Antibody edits against a GIY-YIG domain-containing protein

The target was a GIY-YIG domain-containing protein from unclassified Candidatus Omnitrophota, possibly just one domain of it.

Target sequence: MAISYLLEIENEREKYIKIGGLGRLKFKKGTYIYVGSAKRNLIHRIKRHLRKEKKYFWHIDYFLKEKQVKIKRVWKTSEEECQVAAFLSGYAETVERFGSSDCKCRGHLFYVNSQNLSSLLKRIKADEIQI

Starting antibody Fv, numbered sequentially along each chain: VH: QVQLVESGGGVVQPGRSLRLSCAASGFTLSYYDTHWVRQAPGKGLEWVAVMWLFERVLDYVDSVKGRFTISRDNSKNTLYLQMNRLRAEDTAVYYCARIRWGIKFNADSDDSYGKDVWGQGTTVTVSS VL: DIQMTQSPSSLSASVGDRVTITCRASQGVNSLFGWYQQKPGKAPKRLIYAADNLESGVPSRFSGSGSGTEFTLTISSVQPEDFVTYYCLQNLGSPATFGGGTKVEIK

In silico complex, binder last:
Amino acid sequence: MAISYLLEIENEREKYIKIGGLGRLKFKKGTYIYVGSAKRNLIHRIKRHLRKEKKYFWHIDYFLKEKQVKIKRVWKTSEEECQVAAFLSGYAETVERFGSSDCKCRGHLFYVNSQNLSSLLKRIKADEIQI
Amino acid sequence: QVQLVESGGGVVQPGRSLRLSCAASGFTLSYYDTHWVRQAPGKGLEWVAVMWLFERVLDYVDSVKGRFTISRDNSKNTLYLQMNRLRAEDTAVYYCARIRWGIKFNADSDDSYGKDVWGQGTTVTVSS
Amino acid sequence: DIQMTQSPSSLSASVGDRVTITCRASQGVNSLFGWYQQKPGKAPKRLIYAADNLESGVPSRFSGSGSGTEFTLTISSVQPEDFVTYYCLQNLGSPATFGGGTKVEIK
């Protein structure tokens, strides 16, 4: 079965960023969480996200390519990707239609209050992946 | 229209059991954290239990642990509270609630995802 | 558990007065904090969510402020329908906890 992962992302300065077909969006400085899943080879998927040199395929690729945007930590959970996204949408700001073409969720990228993050991660039993 | 409706309250003797139901309409329970909150006569609000959308993470107020069980039937879109070994101090109006804090990114503060939803409550009276 | 200390437990006011209610948390709860109004015999109704965001349909005389451990609900000009009970709620911790309530009474 697929393993859900969360990318804890820091955006170091406010910037307008073009996100594929979503157009140009304003990204505030701060902490973001991206929710994805991988059926096989989770580590390979995470290493791809860490690379700056790659083809644009997902919305997240456009965001992560930015020099001021860095993955800080990576987490995994056994909960399903869409359910994790639905949960986070109740506690954070949802970037509409970001990475959600494959499910009925409103989006899979969230702007979060960093002080709330540890409590939210505990609720979904997320474990940090050492990269 | 988004709605929660509680039922199953009544008058019972100490030591007996009741099962409360909370039927949801207009939204799917399994996508939300849902809560039981109670209010004793003349008293404040007390959180009782939560079923997080991930069923494996349940929590209860200490005074009901081991006696109360929260559960959900997704096919009926209904939340339950099984109350065993009832005591006089369990006498209260019991509410179920869906509570949300999230909004759209870069939205003004009035653009929340779904509303805070409460039922009208069901009364449980435990007395000899 | 995160304790919520709400004050005052009651207050008296006249129509048109400015009313201020405070909740203090035993540890930081940040934006997972809200204010509720409860009329007798009715379910609680949320007024403010995420500390300072006004719920849809709530009159603009209500406002919330604060962060971390200290939060305030303000009613800028109390109306006859506002003489009811108010509760704060935090949901950062488990369990979620309410303040003890504040009954606003007509003078």

Every structure and binding outcome here came from computation rather than experiment.

1. We began with heavy-chain R100→T, F105→Q and N106→D, plus light-chain N30→Y. This mutant was expected to bind far more weakly than its parent, the starting design. In CDR-H3, R100 had hydrogen-bonded to the target's S89, F105 had nestled against F27, K28, Y32, E93, V95 and Y111, and N106 had bonded to the K26 backbone. N30, in CDR-L1, had bonded to the target's Q115. The mutant could not be placed reliably, so losing the aromatic ring was only one suspect.

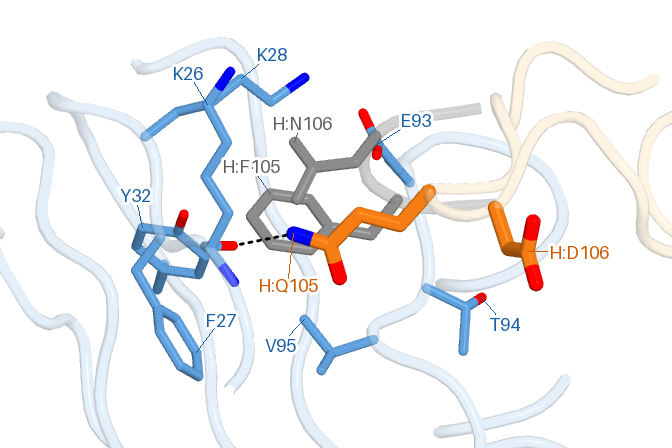
Heavy-chain F105→Q and N106→D near the target's K26, F27, Y32 and V95, with old side chains gray, new ones orange and target residues blue. In every panel, a dashed line is a polar contact in that particular model; some don't hold up in repeat predictions, and the text doesn't count them.

2. Next came heavy-chain R100→V with light-chain N91→D. The mutant was predicted to bind the target much worse, with no dependable pose. Valine could not offer arginine's hydrogen bonds to the target's S89. N91, in CDR-L3, had bonded to the target's R123 through its backbone, which aspartate could in principle still do. Either the lost arginine or the added charge might have been responsible.

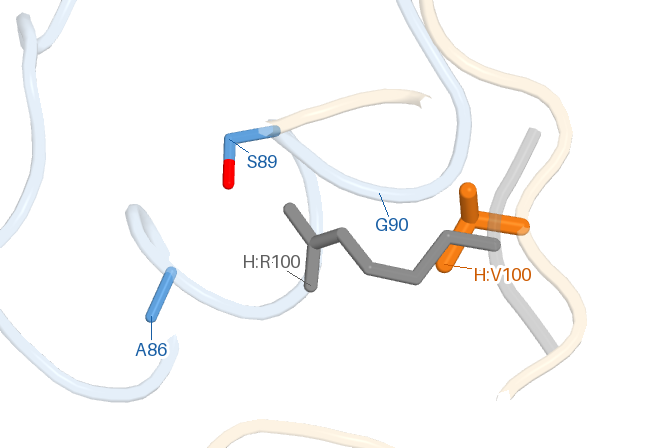
Heavy-chain R100→V beside the target's A86, S89 and G90.

3. For heavy-chain D33→E, L53→N and F105→R, with light-chain G93→F, the computed effect on binding was unfavorable. D33, in CDR-H1, had hydrogen-bonded to the target's Y91, L53 in CDR-H2 had leaned on Q83 and F87, and G93 in CDR-L3 had grazed R123. Putting polar groups where leucine and phenylalanine had packed was a plausible cost, but no trustworthy structure emerged to check it.

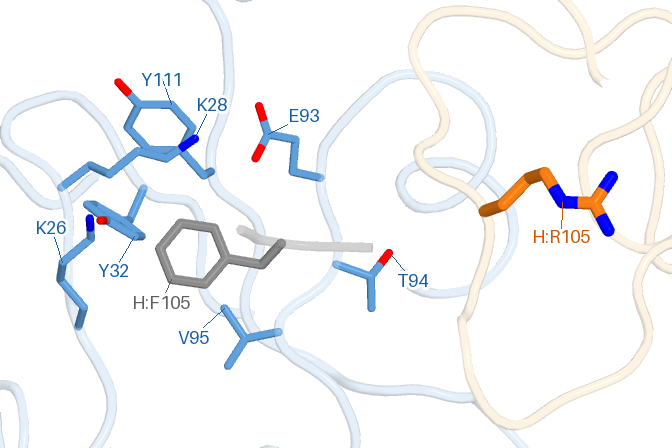
Heavy-chain F105→R, overlaid on the parent's pose, among the target's K28, Y32, V95 and Y111.

4. Light-chain L92→Y, on its own, was classed as sharply lowering the predicted affinity. This CDR-L3 leucine had rested on the target's S119 while its backbone bonded to S119 and R123. Tyrosine has the same backbone, and the mutant's placement was uncertain, so the contacts left the drop on this parent unexplained.

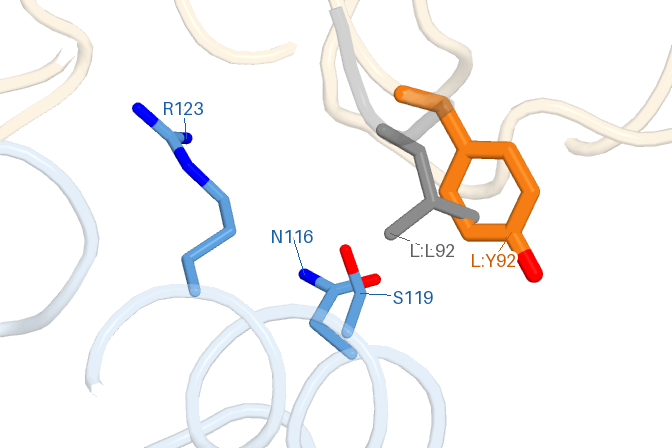
Light-chain L92→Y near the target's N116, S119 and R123.

5. Here was the takeaway for heavy-chain Y113→F with light-chain N30→L: modelled binding deteriorated. Y113, in CDR-H3, had lain against the target's S89 and R106, and N30 had bonded to Q115. Both edits removed polar groups, but without a credible pose we could not tell which mattered. We still had the starting design as parent.

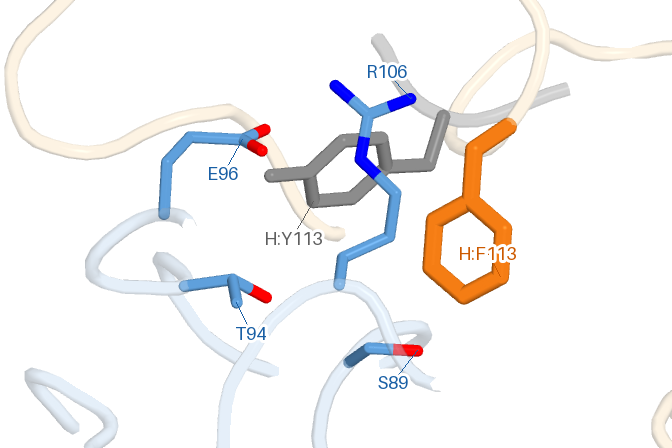
Heavy-chain Y113→F with the target's S89, T94, E96 and R106.

6. The heavy-chain W52→K mutant was expected to show weaker binding. This CDR-H2 tryptophan had packed against the target's R123, and aromatic faces make good partners for arginine. The new complex was poorly defined, but lysine presumably gave up that packing and set one positive charge beside another.

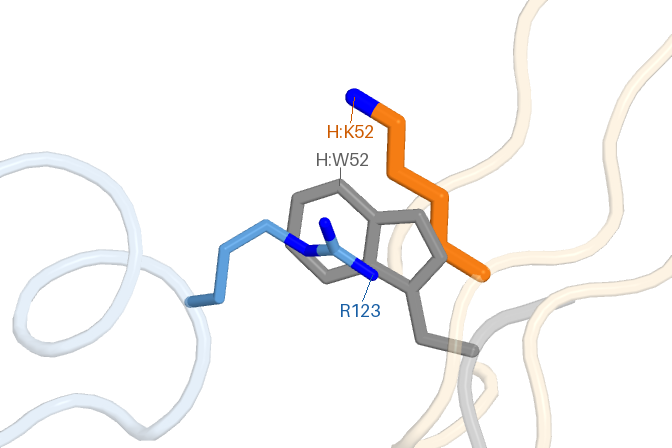
Heavy-chain W52→K next to the target's R123.

7. Then we had four heavy-chain edits: L53→P, E55→P and V57→T in CDR-H2, and W101→F in CDR-H3. The mutant was predicted to bind better and became the parent. P53 kept the target's F87 but let go of Q83, while position 55 made no lasting contact either way. Where valine had brushed the target's K125, T57 hydrogen-bonded to the R123 backbone. F101 retained the backbone bond to the target's G90 but lost the packing on Y91, which heavy-chain D33 picked up. Light-chain S31 lost its bond to the target's N116. The new bond and a proline-stiffened loop might have helped, though no edit was tested alone.

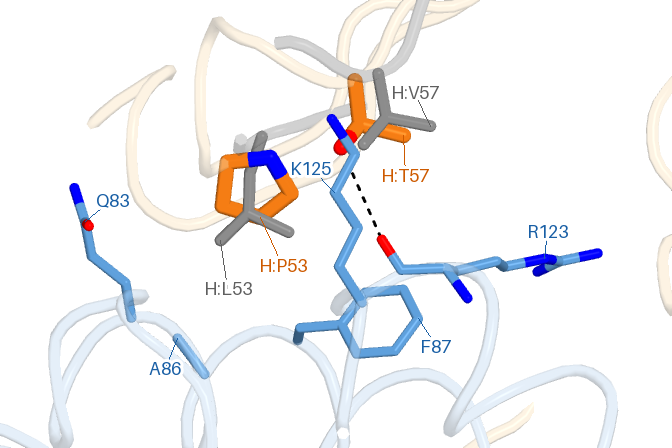
Heavy-chain L53→P and V57→T near the target's Q83, F87, R123 and K125.

8. With light-chain L32→Y and G93→Y, the computed effect was unfavorable, and the parent stayed. Y32, in CDR-L1, kept leucine's packing on the target's Y91 and N116 and added a bond to the Y91 backbone. Heavy-chain Y113 also gained one to the target's S89. But Y93 lost glycine's backbone bond to the target's R123, and light-chain N30 lost its bond to Q115. Those losses perhaps outweighed the gains.

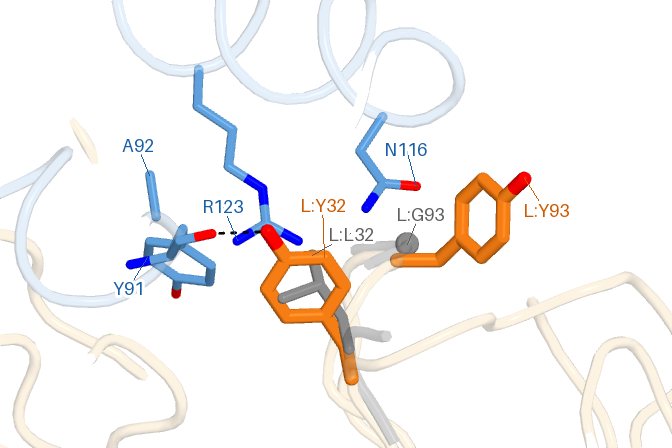
Light-chain L32→Y and G93→Y with the target's Y91, A92, N116 and R123.

9. Heavy-chain F105→D, together with light-chain S31→K, N91→L and L92→F, was rated as strongly affinity-lowering in the prediction. S31 had only skimmed the target's N116, N91 and L92 had made backbone bonds to R123, and L92 had packed on N116 and S119. No reliable pose was found. Aspartate seemed a poor substitute for a ring lying among the target's F27, Y32 and V95, especially with E93 nearby, but it had three accomplices.

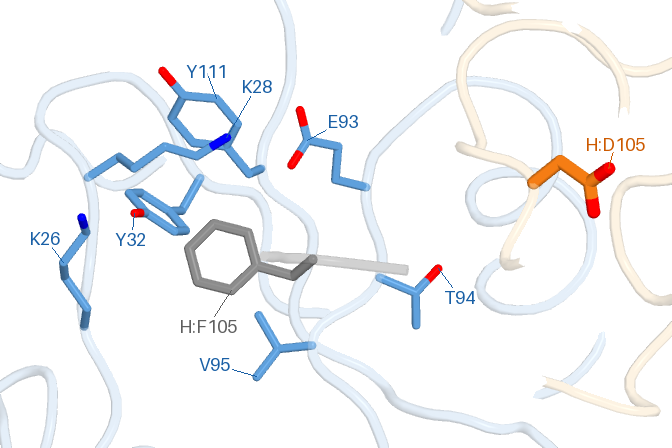
Heavy-chain F105→D, superimposed on the parent's pose, near the target's K28, Y32, E93 and V95.

10. The takeaway for heavy-chain W52→Y was that predicted binding improved, giving us a new parent. Like tryptophan in this background, tyrosine packed on the target's F87 and R123. Neighboring heavy-chain P53 gained contact with the target's A86, while light-chain N30 lost its bond to Q115. Recalling the lysine, we could infer that this site suited an aromatic ring, and that a smaller one might let the loop settle closer.

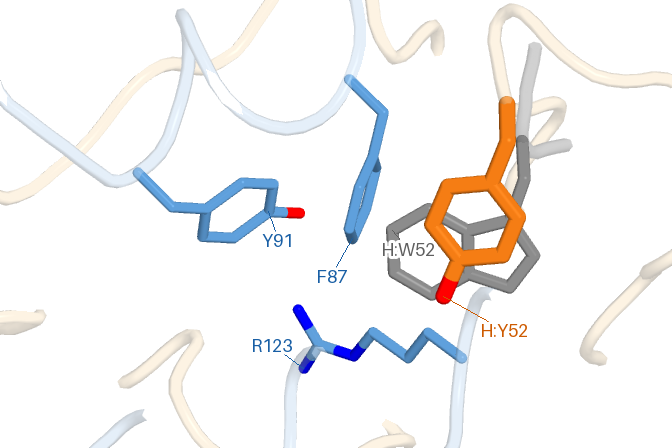
Heavy-chain W52→Y beside the target's F87, Y91 and R123.

11. The mutant carrying heavy-chain D33→R, N106→L and Y113→I, plus light-chain L32→I, was expected to bind far more weakly. D33 and L32 had both pressed on the target's Y91, with D33 also hydrogen-bonding to it. N106 had only brushed the target's E93 to E96, and Y113 had packed on R106. Reversing the charge beside Y91 looked risky, but the uncertain structure could not single it out.

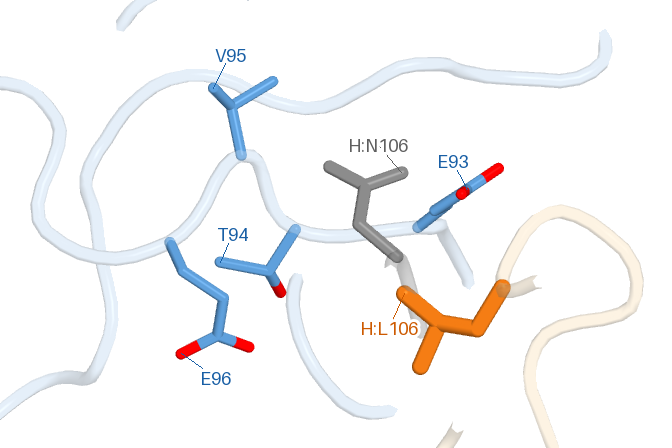
Heavy-chain N106→L, laid over the parent's pose, alongside the target's E93, T94, V95 and E96.

12. Heavy-chain I103→K with light-chain L92→Y was predicted to bind better, and both edits were carried forward. In CDR-H3, I103 had been only loosely touching the target's S89 and A92. K103 made backbone bonds with A92 and T94 and packed on E93, as isoleucine had at the start, and its charge plausibly suited that glutamate. Y92 kept the backbone bonds to the target's S119 and R123 but no longer packed on N116. Light-chain N30 and N91 gained bonds to the target's Q115 and Y91, respectively, while G93 lost its bond to R123. Remember that L92→Y had fared badly alone, so its effect apparently depended on the surrounding sequence.

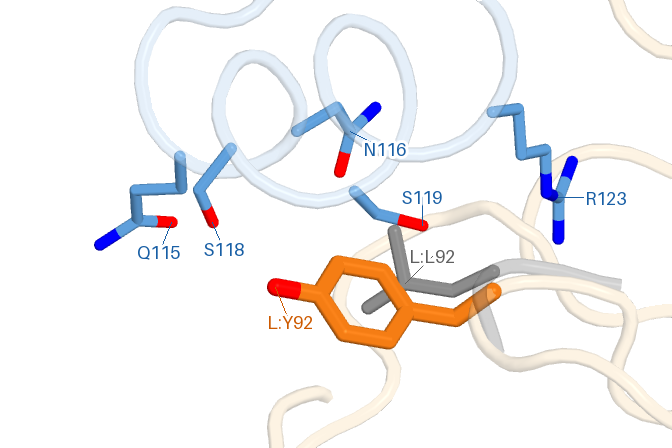
Light-chain L92→Y near the target's N116, S118, S119 and R123.

13. For heavy-chain D33→Q, the modelled effect on binding was unfavorable. Glutamine preserved the hydrogen bond and packing with the target's Y91 and even reached F87, although light-chain N30 lost its bond to the Q115 backbone. Local contacts did not explain the decline. Aspartate's shortness or its charge might have mattered.

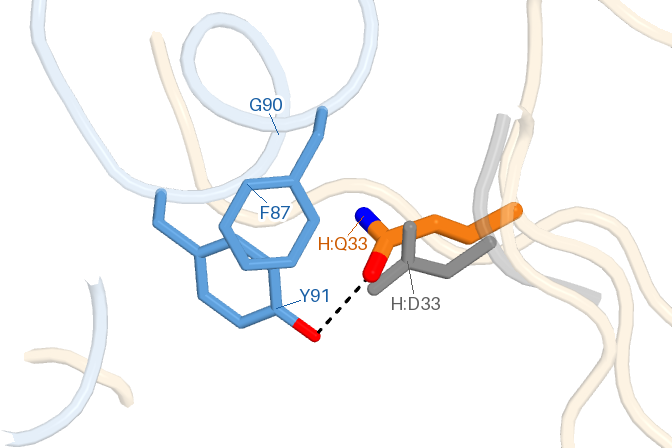
Heavy-chain D33→Q with the target's F87, G90 and Y91.

14. Heavy-chain Y113→F with light-chain N30→G was classed as enhancing the predicted affinity, and became the parent. F113 stayed against the target's T94 and R106 but left S89. G30 gave up asparagine's bonds to the target's Q115 and N116, yet neighboring light-chain S31 now bonded to N113 and N116. Heavy-chain F101 gained packing on the target's Y91, while P53 lost Q83. Y113→F had fared worse alongside N30→L, so glycine perhaps let CDR-L1 adjust, though the parents also differed.

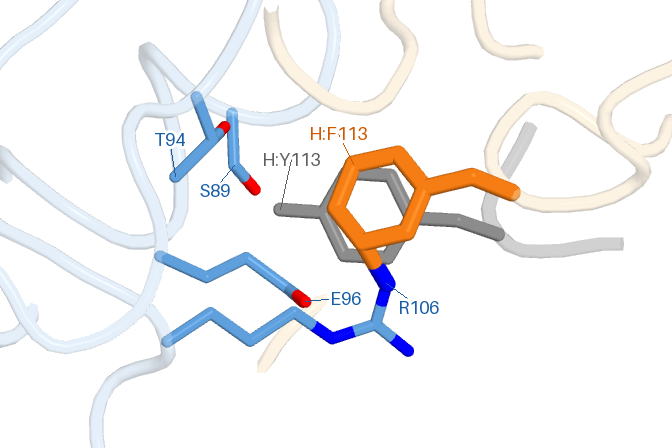
Heavy-chain Y113→F near the target's S89, T94 and R106.

15. And the takeaway for light-chain D52→S? Predicted binding held steady, so we kept the parent. Neither residue at this CDR-L2 position made sustained contact with the target, which probably explained the indifference. Elsewhere, heavy-chain F113 gained packing on the target's S89 and F101 lost it on Y91.

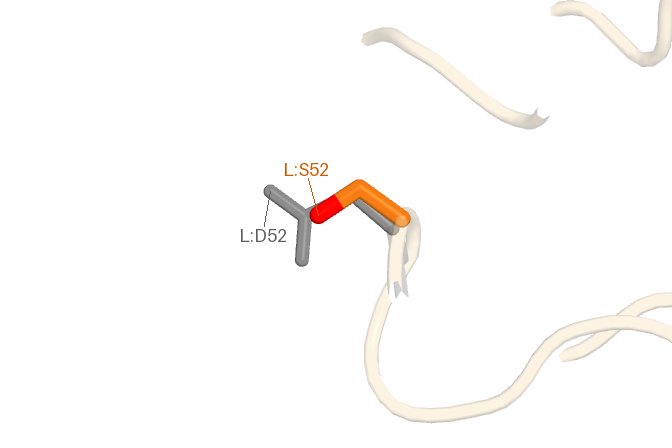
Light-chain D52→S, with no target residue near enough to be drawn.

16. The mutant with heavy-chain P53→Y, P55→F and F105→L, plus light-chain G30→E, was expected to bind much more weakly, and its pose was unresolved. P53 had sat against the target's A86 and F87, P55 had grazed Q83, and G30 had skimmed Q115 and N116. Larger residues might have crowded those places, and leucine might not have filled the site of F105, but we could not separate the causes.

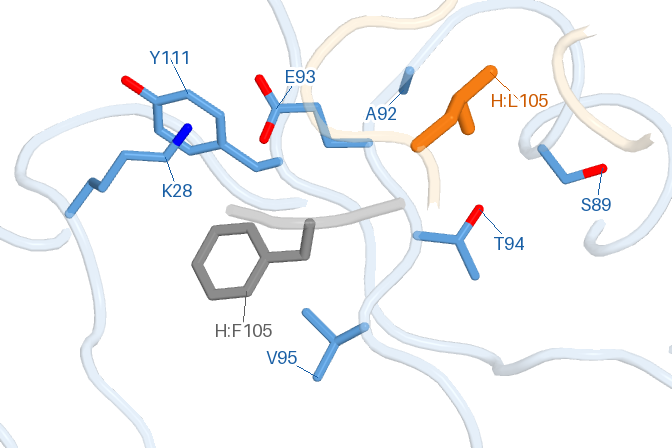
Heavy-chain F105→L, placed on the parent's pose, near the target's K28, E93, V95 and Y111.

That left mutant 14 as the best design, with a confidently modelled interface and far better predicted binding than the start. It carried heavy-chain W52→Y, L53→P, E55→P, V57→T, W101→F, I103→K and Y113→F, and light-chain N30→G and L92→Y.

Final sequence: VH: QVQLVESGGGVVQPGRSLRLSCAASGFTLSYYDTHWVRQAPGKGLEWVAVMYPFPRTLDYVDSVKGRFTISRDNSKNTLYLQMNRLRAEDTAVYYCARIRFGKKFNADSDDSFGKDVWGQGTTVTVSS VL: DIQMTQSPSSLSASVGDRVTITCRASQGVGSLFGWYQQKPGKAPKRLIYAADNLESGVPSRFSGSGSGTEFTLTISSVQPEDFVTYYCLQNYGSPATFGGGTKVEIK

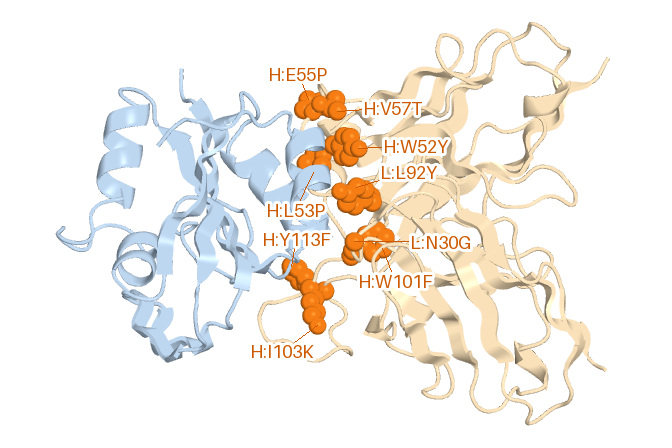
The whole final complex, with the target pale blue, the binder pale orange and side chains changed from the start as orange spheres.

So what did this target want? The predictions favored a CDR-H3 that ran along the target's G90 to T94, backbone to backbone. Around those bonds, heavy-chain R100 bonded to the target's S89, K103 lay on E93, K104 formed a salt bridge with E96, and F105 offered a ring to the patch around F27, Y32, V95 and Y111. Every mutant replacing R100 or F105 fared worse, though always with other edits present.

Against the target's helices, the predictions favored aromatic heavy-chain residues at 52 and 54 for F87 and R123, a compact proline at 53, and aspartate at 33 for Y91. On the light chain, they favored L32 and N91 against the target's Y91, small residues at 30 and 31 near N116, and backbone bonds from 91 and 92 to R123.

The clearest things to avoid were lysine at heavy-chain 52 and glutamine at heavy-chain 33, each predicted to weaken binding on its own. Tyrosine at light-chain 92 was favored only in combination, so it would need checking in any new background.